A minibinder for a DsbD N-terminal domain protein

The binder covered a patch of loops and strands where hydrophobic side chains lie among aspartates. This surface belongs to an alphaproteobacterial protein containing the N-terminal domain of the thiol:disulfide interchange protein DsbD. All structures and binding effects described here were computed, not measured.

Target: MKITETIKKTTFIWAVVAVMTPVIMLENLQAENLSSRWIIDQYTKSRLFVGGYDAQKQLLRLGWQVNLKAGWKTYWRSPGDAGLPPRWTWGDNRNIRHIAVSWPEPKLLNIFDMDTYIYDHQVILPIDVAVGDMDKPTFIALDLEYMICEDICIPKEGRYHLEIPAFQDIEVSLFQKALLDRYTGLVPVRISGEETMVKLDVTRKNTLLIQLSENIVNVENIIIEGPEGAMFGQAVAEGKNQFSVPYNAPQPLEGVTLTLTLLGGAGEMEVIVQP

Starting 77-residue binder: MFEATLREEDDDYTFEATLFYRRLSDGTVEIVRAEATLRRKDGTVRELEVFMQRRIPAEDLPAFFEALADRIARYFR

Structure prediction before any mutation:
Amino acid sequence: MKITETIKKTTFIWAVVAVMTPVIMLENLQAENLSSRWIIDQYTKSRLFVGGYDAQKQLLRLGWQVNLKAGWKTYWRSPGDAGLPPRWTWGDNRNIRHIAVSWPEPKLLNIFDMDTYIYDHQVILPIDVAVGDMDKPTFIALDLEYMICEDICIPKEGRYHLEIPAFQDIEVSLFQKALLDRYTGLVPVRISGEETMVKLDVTRKNTLLIQLSENIVNVENIIIEGPEGAMFGQAVAEGKNQFSVPYNAPQPLEGVTLTLTLLGGAGEMEVIVQP
Amino acid sequence: MFEATLREEDDDYTFEATLFYRRLSDGTVEIVRAEATLRRKDGTVRELEVFMQRRIPAEDLPAFFEALADRIARYFR
């Protein structure tokens, strides 16, 4: 019996088996975690991970995570006066009907009288994946281009791959689930059928008037997303639940769909309305 | 890609900003990026980049750039 060689090989094998265990054990651990490799550099670390699923809706619940070095920021889907939105390229995905990215509430950053909507420290973007067949594996390939900035800016590209088993075989990490649930809870609630809660008026030149229902309280900021080329300034309180927003648009806004993100108060809302 | 440069010099500092933009066929410009550097008398250097995707009438470009540069200069102070 090779006790000394076995102890050296077993110590190496056990240290390697704790870290470098046979492929079957590593595959089981990866299936349980269901996370892409971390992409790590001097300023960021990022991944794509599974945080859950909903079999009734045939949805996978993913998160794109980025952790940023202190002082560095990245941008919301509509950055404001400066910044670049991320660019999503979904590659040769399999077993997918559609993909939807959700956006936790951003922070407002005002620097040199320019308003931008950012994330710092850590963000997880929730991603809902409608699958074609929940009894089959799903393959996700994402190429994400995004910008990180302090005083200078660095373009980033993340390439993420996930192989996800059939829904009945998914074992979701409790930590990944908790992380995704937390950031999902920060996504403003979309209310597209709530037009009676918000009224818009564009009769004044280059001014959008916003009237909120009295039931909407403590609104501190309103972010407006409109058609390409439209620029919206800061909302200014004009009276009880009334705001004015200076804007420039290439075309009249009458009948044009706008998305309003109401920030502050007990809960954040996204409201889809037409002036 | 076109560039415009603005320079300001004071007893205490030098300031330089560069605006990068494209000319479009419809008489507008697309502003892509601004760079700025402030060099103080004591050798301190501050640098800044601002990326954007903003389209404005070409005739508005000088005023836009002057206002942006002035805001960045105030931020450095």

The binder's fourth strand formed backbone hydrogen bonds with target G83 and D151, while its helix rested against target I111, F112 and D113. All changes were to the binder, and the starting design served as the current lead until displaced.

1. R54→K, L68→I and I72→G were predicted to diminish binding. Binder I72 had packed against target F112, while R54 and L68 only grazed target M231 and M114. The candidate had no reliable pose. Glycine removes a side chain and destabilizes helices, making it a plausible but unisolated cause.

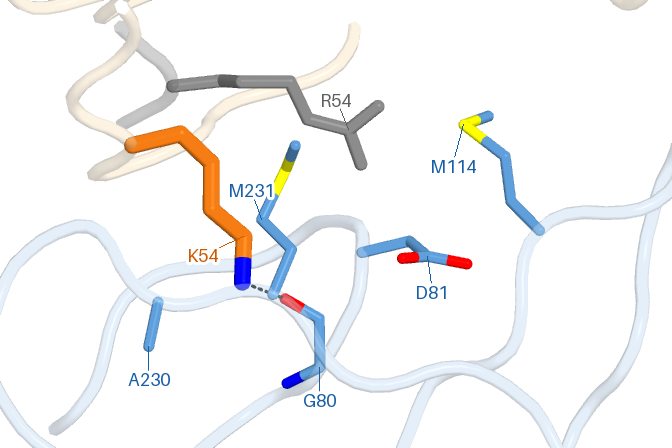
R54→K near target D81 and M231, with the old side chain gray, the new one orange and target residues blue. The close-ups each come from a single predicted structure, whose polar contacts are dashed; a bond that most other predictions lack is treated as absent in the text.

2. With V50→F and R71→Y, predicted affinity was much lower. Both original residues had contacted target F112, and R71 also lay against D113. No dependable pose emerged, but the added rings may have crowded F112.

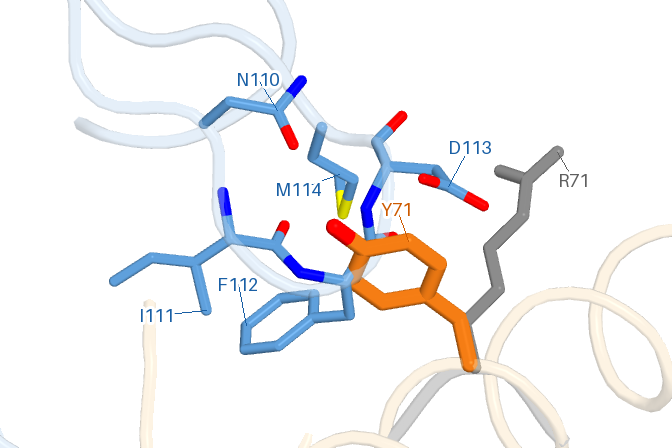
R71→Y near target F112 and D113, overlaid on the earlier pose.

3. E49→Q with Y75→L was inferior by the score. Binder E49 had hydrogen-bonded to the backbone of target D151 and C153, and Y75 had covered target I111 and F112. The binder could not be placed confidently. Glutamine can make the same backbone bonds, so losing the aromatic ring was the likelier problem.

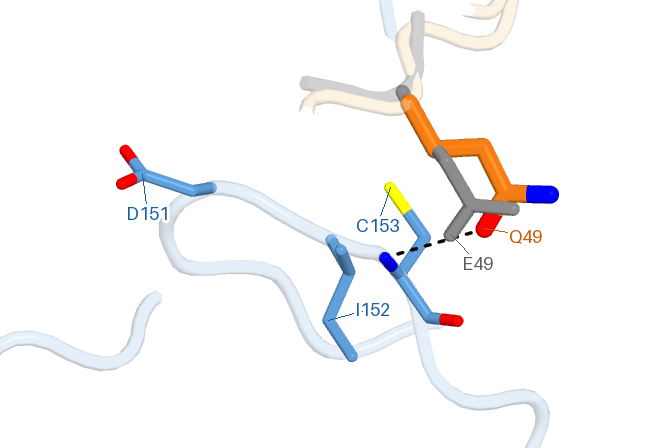
E49→Q beside target D151, I152 and C153.

4. R71→Y and R74→K were predicted to be deleterious, and the pose was again uncertain. Binder R74 had no stable target contact. This second setback involving Y71 suggested that a flexible, positive side chain better suited target D113.

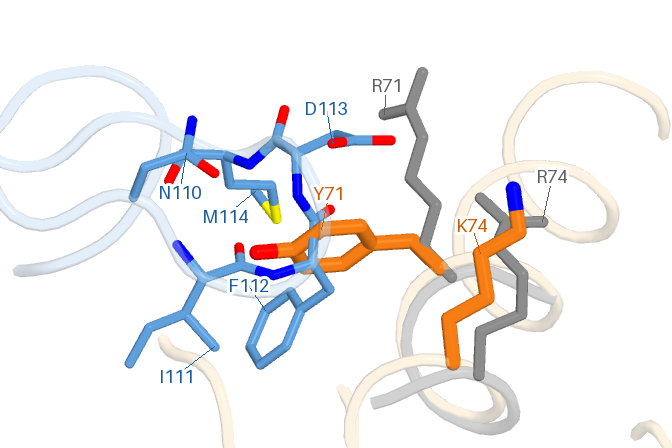
R71→Y and R74→K near target F112 and D113, overlaid on the earlier pose.

5. E49→Y with R74→Y made the candidate less likely to bind, by the model. Only E49 had consistently touched the target, packing on I152. A ring might fit poorly there, although without a trustworthy pose this remained conjecture.

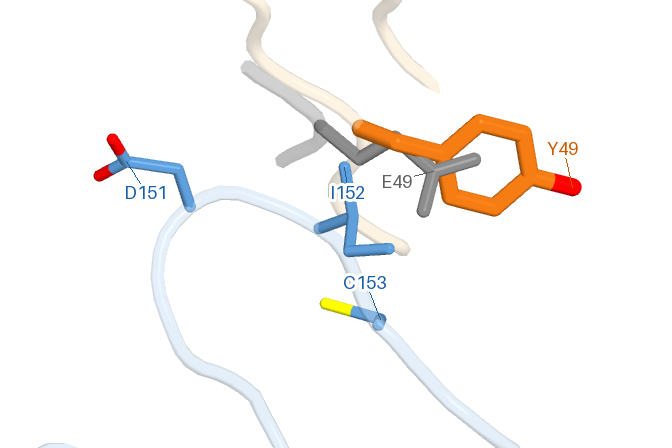
E49→Y beside target D151, I152 and C153, overlaid on the earlier pose.

6. E47→R and E49→Q were predicted to boost binding, and this candidate became the current lead. Binder Q49 kept the glutamate's contacts with target D151, I152 and C153, while R47 only brushed D151 and I152. With contacts so similar, the gain may have come from removing negative charge near D151.

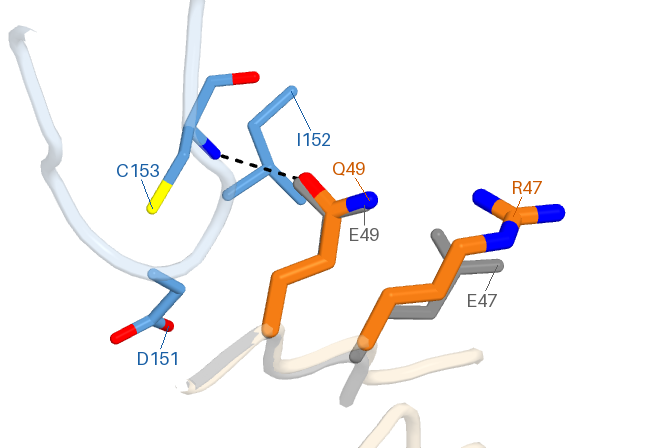
E49→Q and E47→R beside target D151, I152 and C153.

7. R46→E with I72→N was far inferior by the score. Binder R46 had formed a salt bridge with target D151, and I72 had packed on target F112. No credible pose remained. Glutamate would be expected to repel D151, and polar asparagine is a poor partner for a phenyl ring.

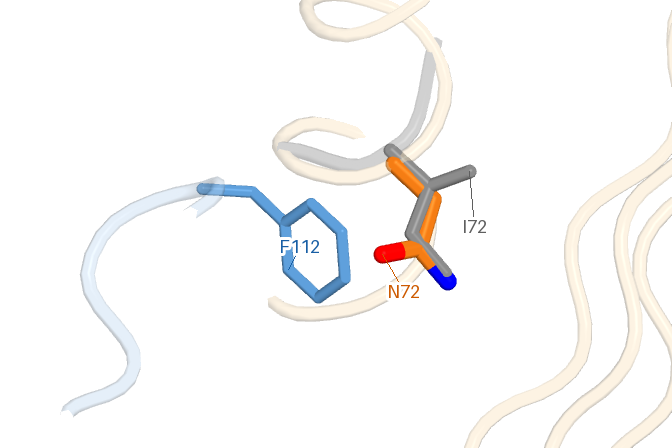
I72→N near target F112, overlaid on the earlier pose.

8. After R47→Q and Q49→L, predicted affinity was lower. Binder Q47 still grazed the target, and L49 packed on target I152 and made backbone bonds with D151 and C153. The pose shifted, however: binder Y75 gained a hydrogen bond to D151, but L48 lost D151 and V50 lost target M114. That displacement, or the missing positive charge, may have been costly.

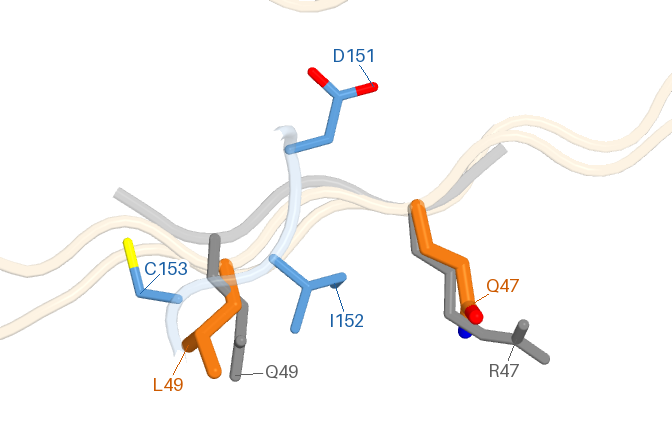
Q49→L and R47→Q beside target D151, I152 and C153.

9. I31→A and V50→I were predicted to be beneficial and were carried forward. Position 31 made no lasting target contact. Binder I50 retained target F112 but gave up M114, which binder F64 now contacted. Binder R54 gained packing and a salt bridge with target D81, while R71 lost a hydrogen bond to the F112 backbone. The new contacts may have outweighed the losses, though neither change was tested alone.

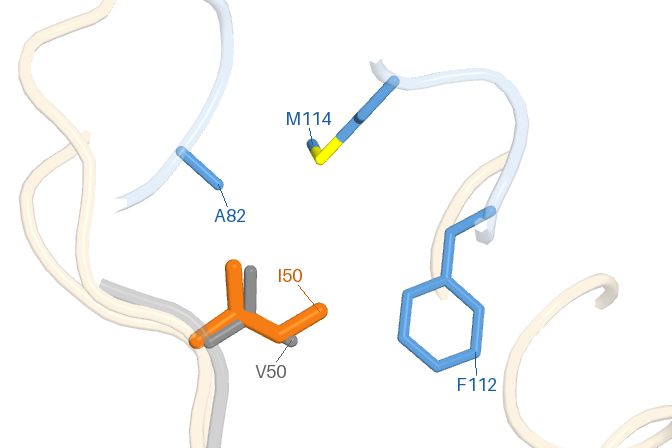
V50→I near target A82, F112 and M114.

10. F51→Y, P62→S and R77→Q gave a candidate that was superior by the score, and it became the current lead. Like phenylalanine, binder Y51 bonded through its backbone to target G83 and packed on L84, M147 and C153. Positions 62 and 77 had no regular target contact before or after, so the contacts left the gain unexplained.

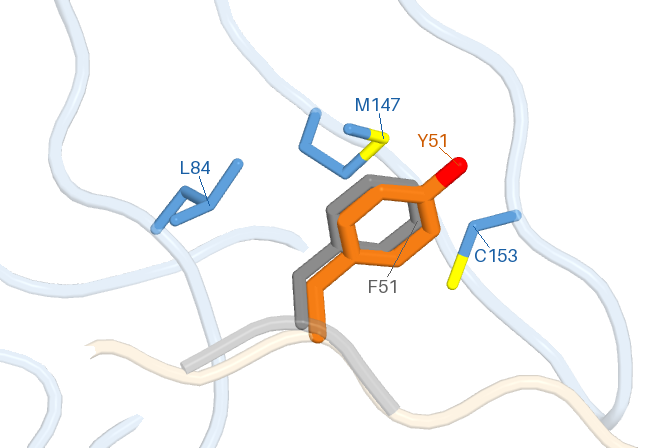
F51→Y against target L84, M147 and C153.

11. L48→A and Q49→H were predicted to diminish binding sharply. Binder A48 reached target F112 but no longer D151, and H49 lost the hydrogen bond to the target C153 backbone. Although I50 picked up target M114, F64 lost it; the R54 salt bridge to target D81 and a Y75 hydrogen bond to D151 also disappeared. The changes seemed to loosen the wider interface.

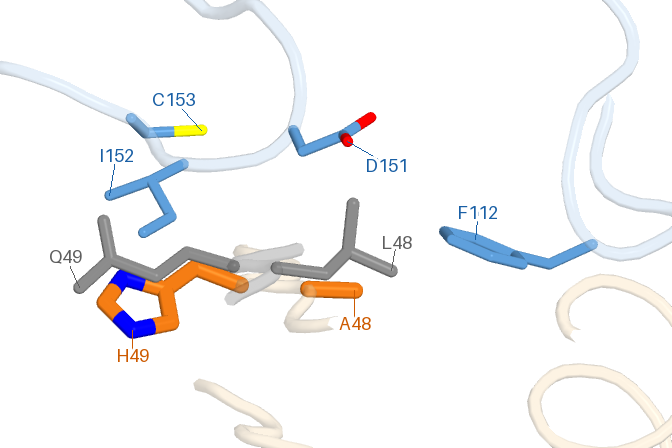
Q49→H and L48→A near target F112, D151, I152 and C153.

12. With R54→I and L68→E, the binder was much less likely to bind, by the model. Binder I54 touched target D81 and M114 but lost the salt bridge and M231. E68 merely skimmed target F112 and M114, whereas leucine had packed on M114. Binder I50 gained M114, but Q53, F64 and Y75 lost target L84, M114 and I111, respectively. Removing an ion pair and placing charge beside hydrophobic residues probably both hurt.

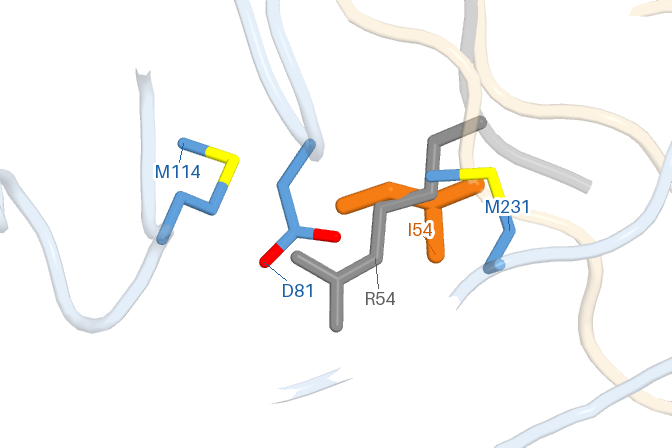
R54→I near target D81, M114 and M231.

13. Y51→T, Q53→W and R71→H were predicted to be strongly deleterious, and no pose was convincing. Threonine would cover less of target L84, M147 and C153, and tryptophan might crowd L84, where Q53 had rested. Shorter, mostly neutral histidine would hardly replace the salt bridge that R71 had by then formed with target D113.

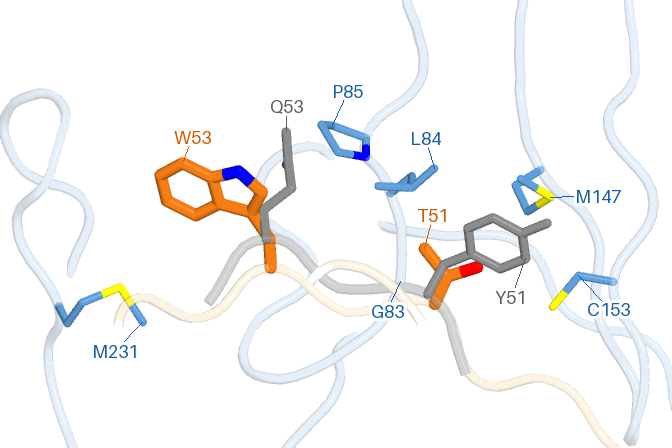
Q53→W and Y51→T near target L84, M147 and C153, overlaid on the earlier pose.

14. For R46→H with Q49→Y, predicted affinity was far lower. The model found no reliable placement. Histidine probably forfeited the salt bridge to target D151, and tyrosine at binder position 49 again accompanied a setback.

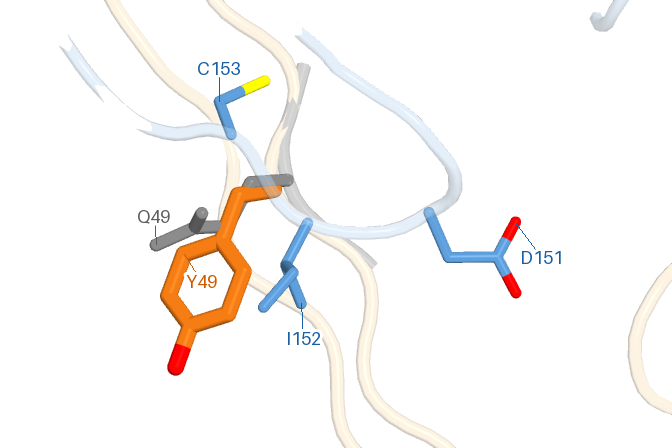
Q49→Y beside target D151, I152 and C153, overlaid on the earlier pose.

15. L48→Y and Y51→S were markedly inferior by the score. Binder Y48 kept target F112 and D151, while S51 kept G83 and L84 but lost M147 and C153. The pose moved: binder Q49 lost its bond to C153, R55 left target G229, and I50 replaced F64 on M114. The missing ring at 51 was a likely contributor.

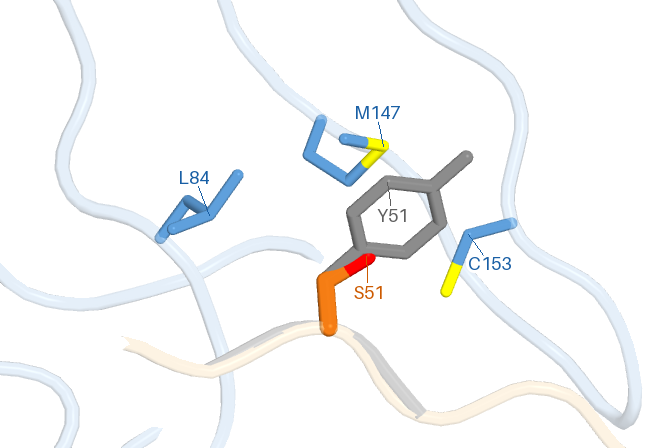
Y51→S near target L84, M147 and C153.

Candidate 10 was the best overall, with a confidently modelled interface and much higher predicted affinity than the start. It carried I31→A, E47→R, E49→Q, V50→I, F51→Y, P62→S and R77→Q.

Final binder: MFEATLREEDDDYTFEATLFYRRLSDGTVEAVRAEATLRRKDGTVRRLQIYMQRRIPAEDLSAFFEALADRIARYFQ

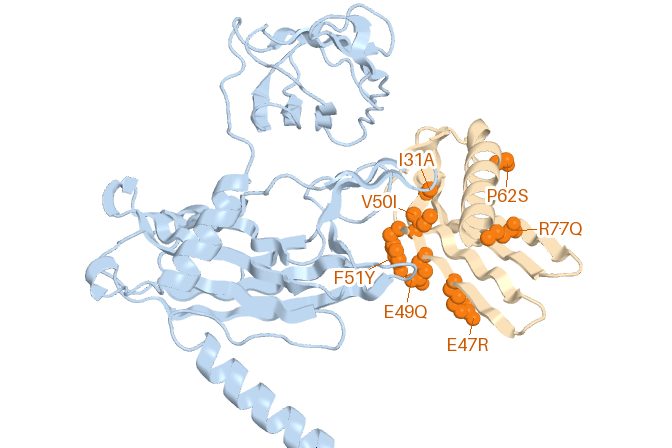
The final complex, with the target pale blue, the binder pale orange and side chains differing from the start as orange spheres.

The predictions favored a binder strand anchored by backbone bonds to target G83 and D151, with glutamine at 49 and an aromatic ring at 51 covering target L84, M147 and C153. Around target F112 and M114, they favored hydrophobic binder residues: L48, I50, F64, L68, I72 and Y75. Binder arginines at 46, 54 and 71 paired with target D151, D81 and D113, respectively, and arginine at 47 accompanied a gain.

They disfavored replacing those arginines, shrinking 48 or 51, putting rings at 48, 49 or 50, and stripping hydrophobic side chains from the helix face. Because every candidate combined changes, these preferences for individual positions remain inferences.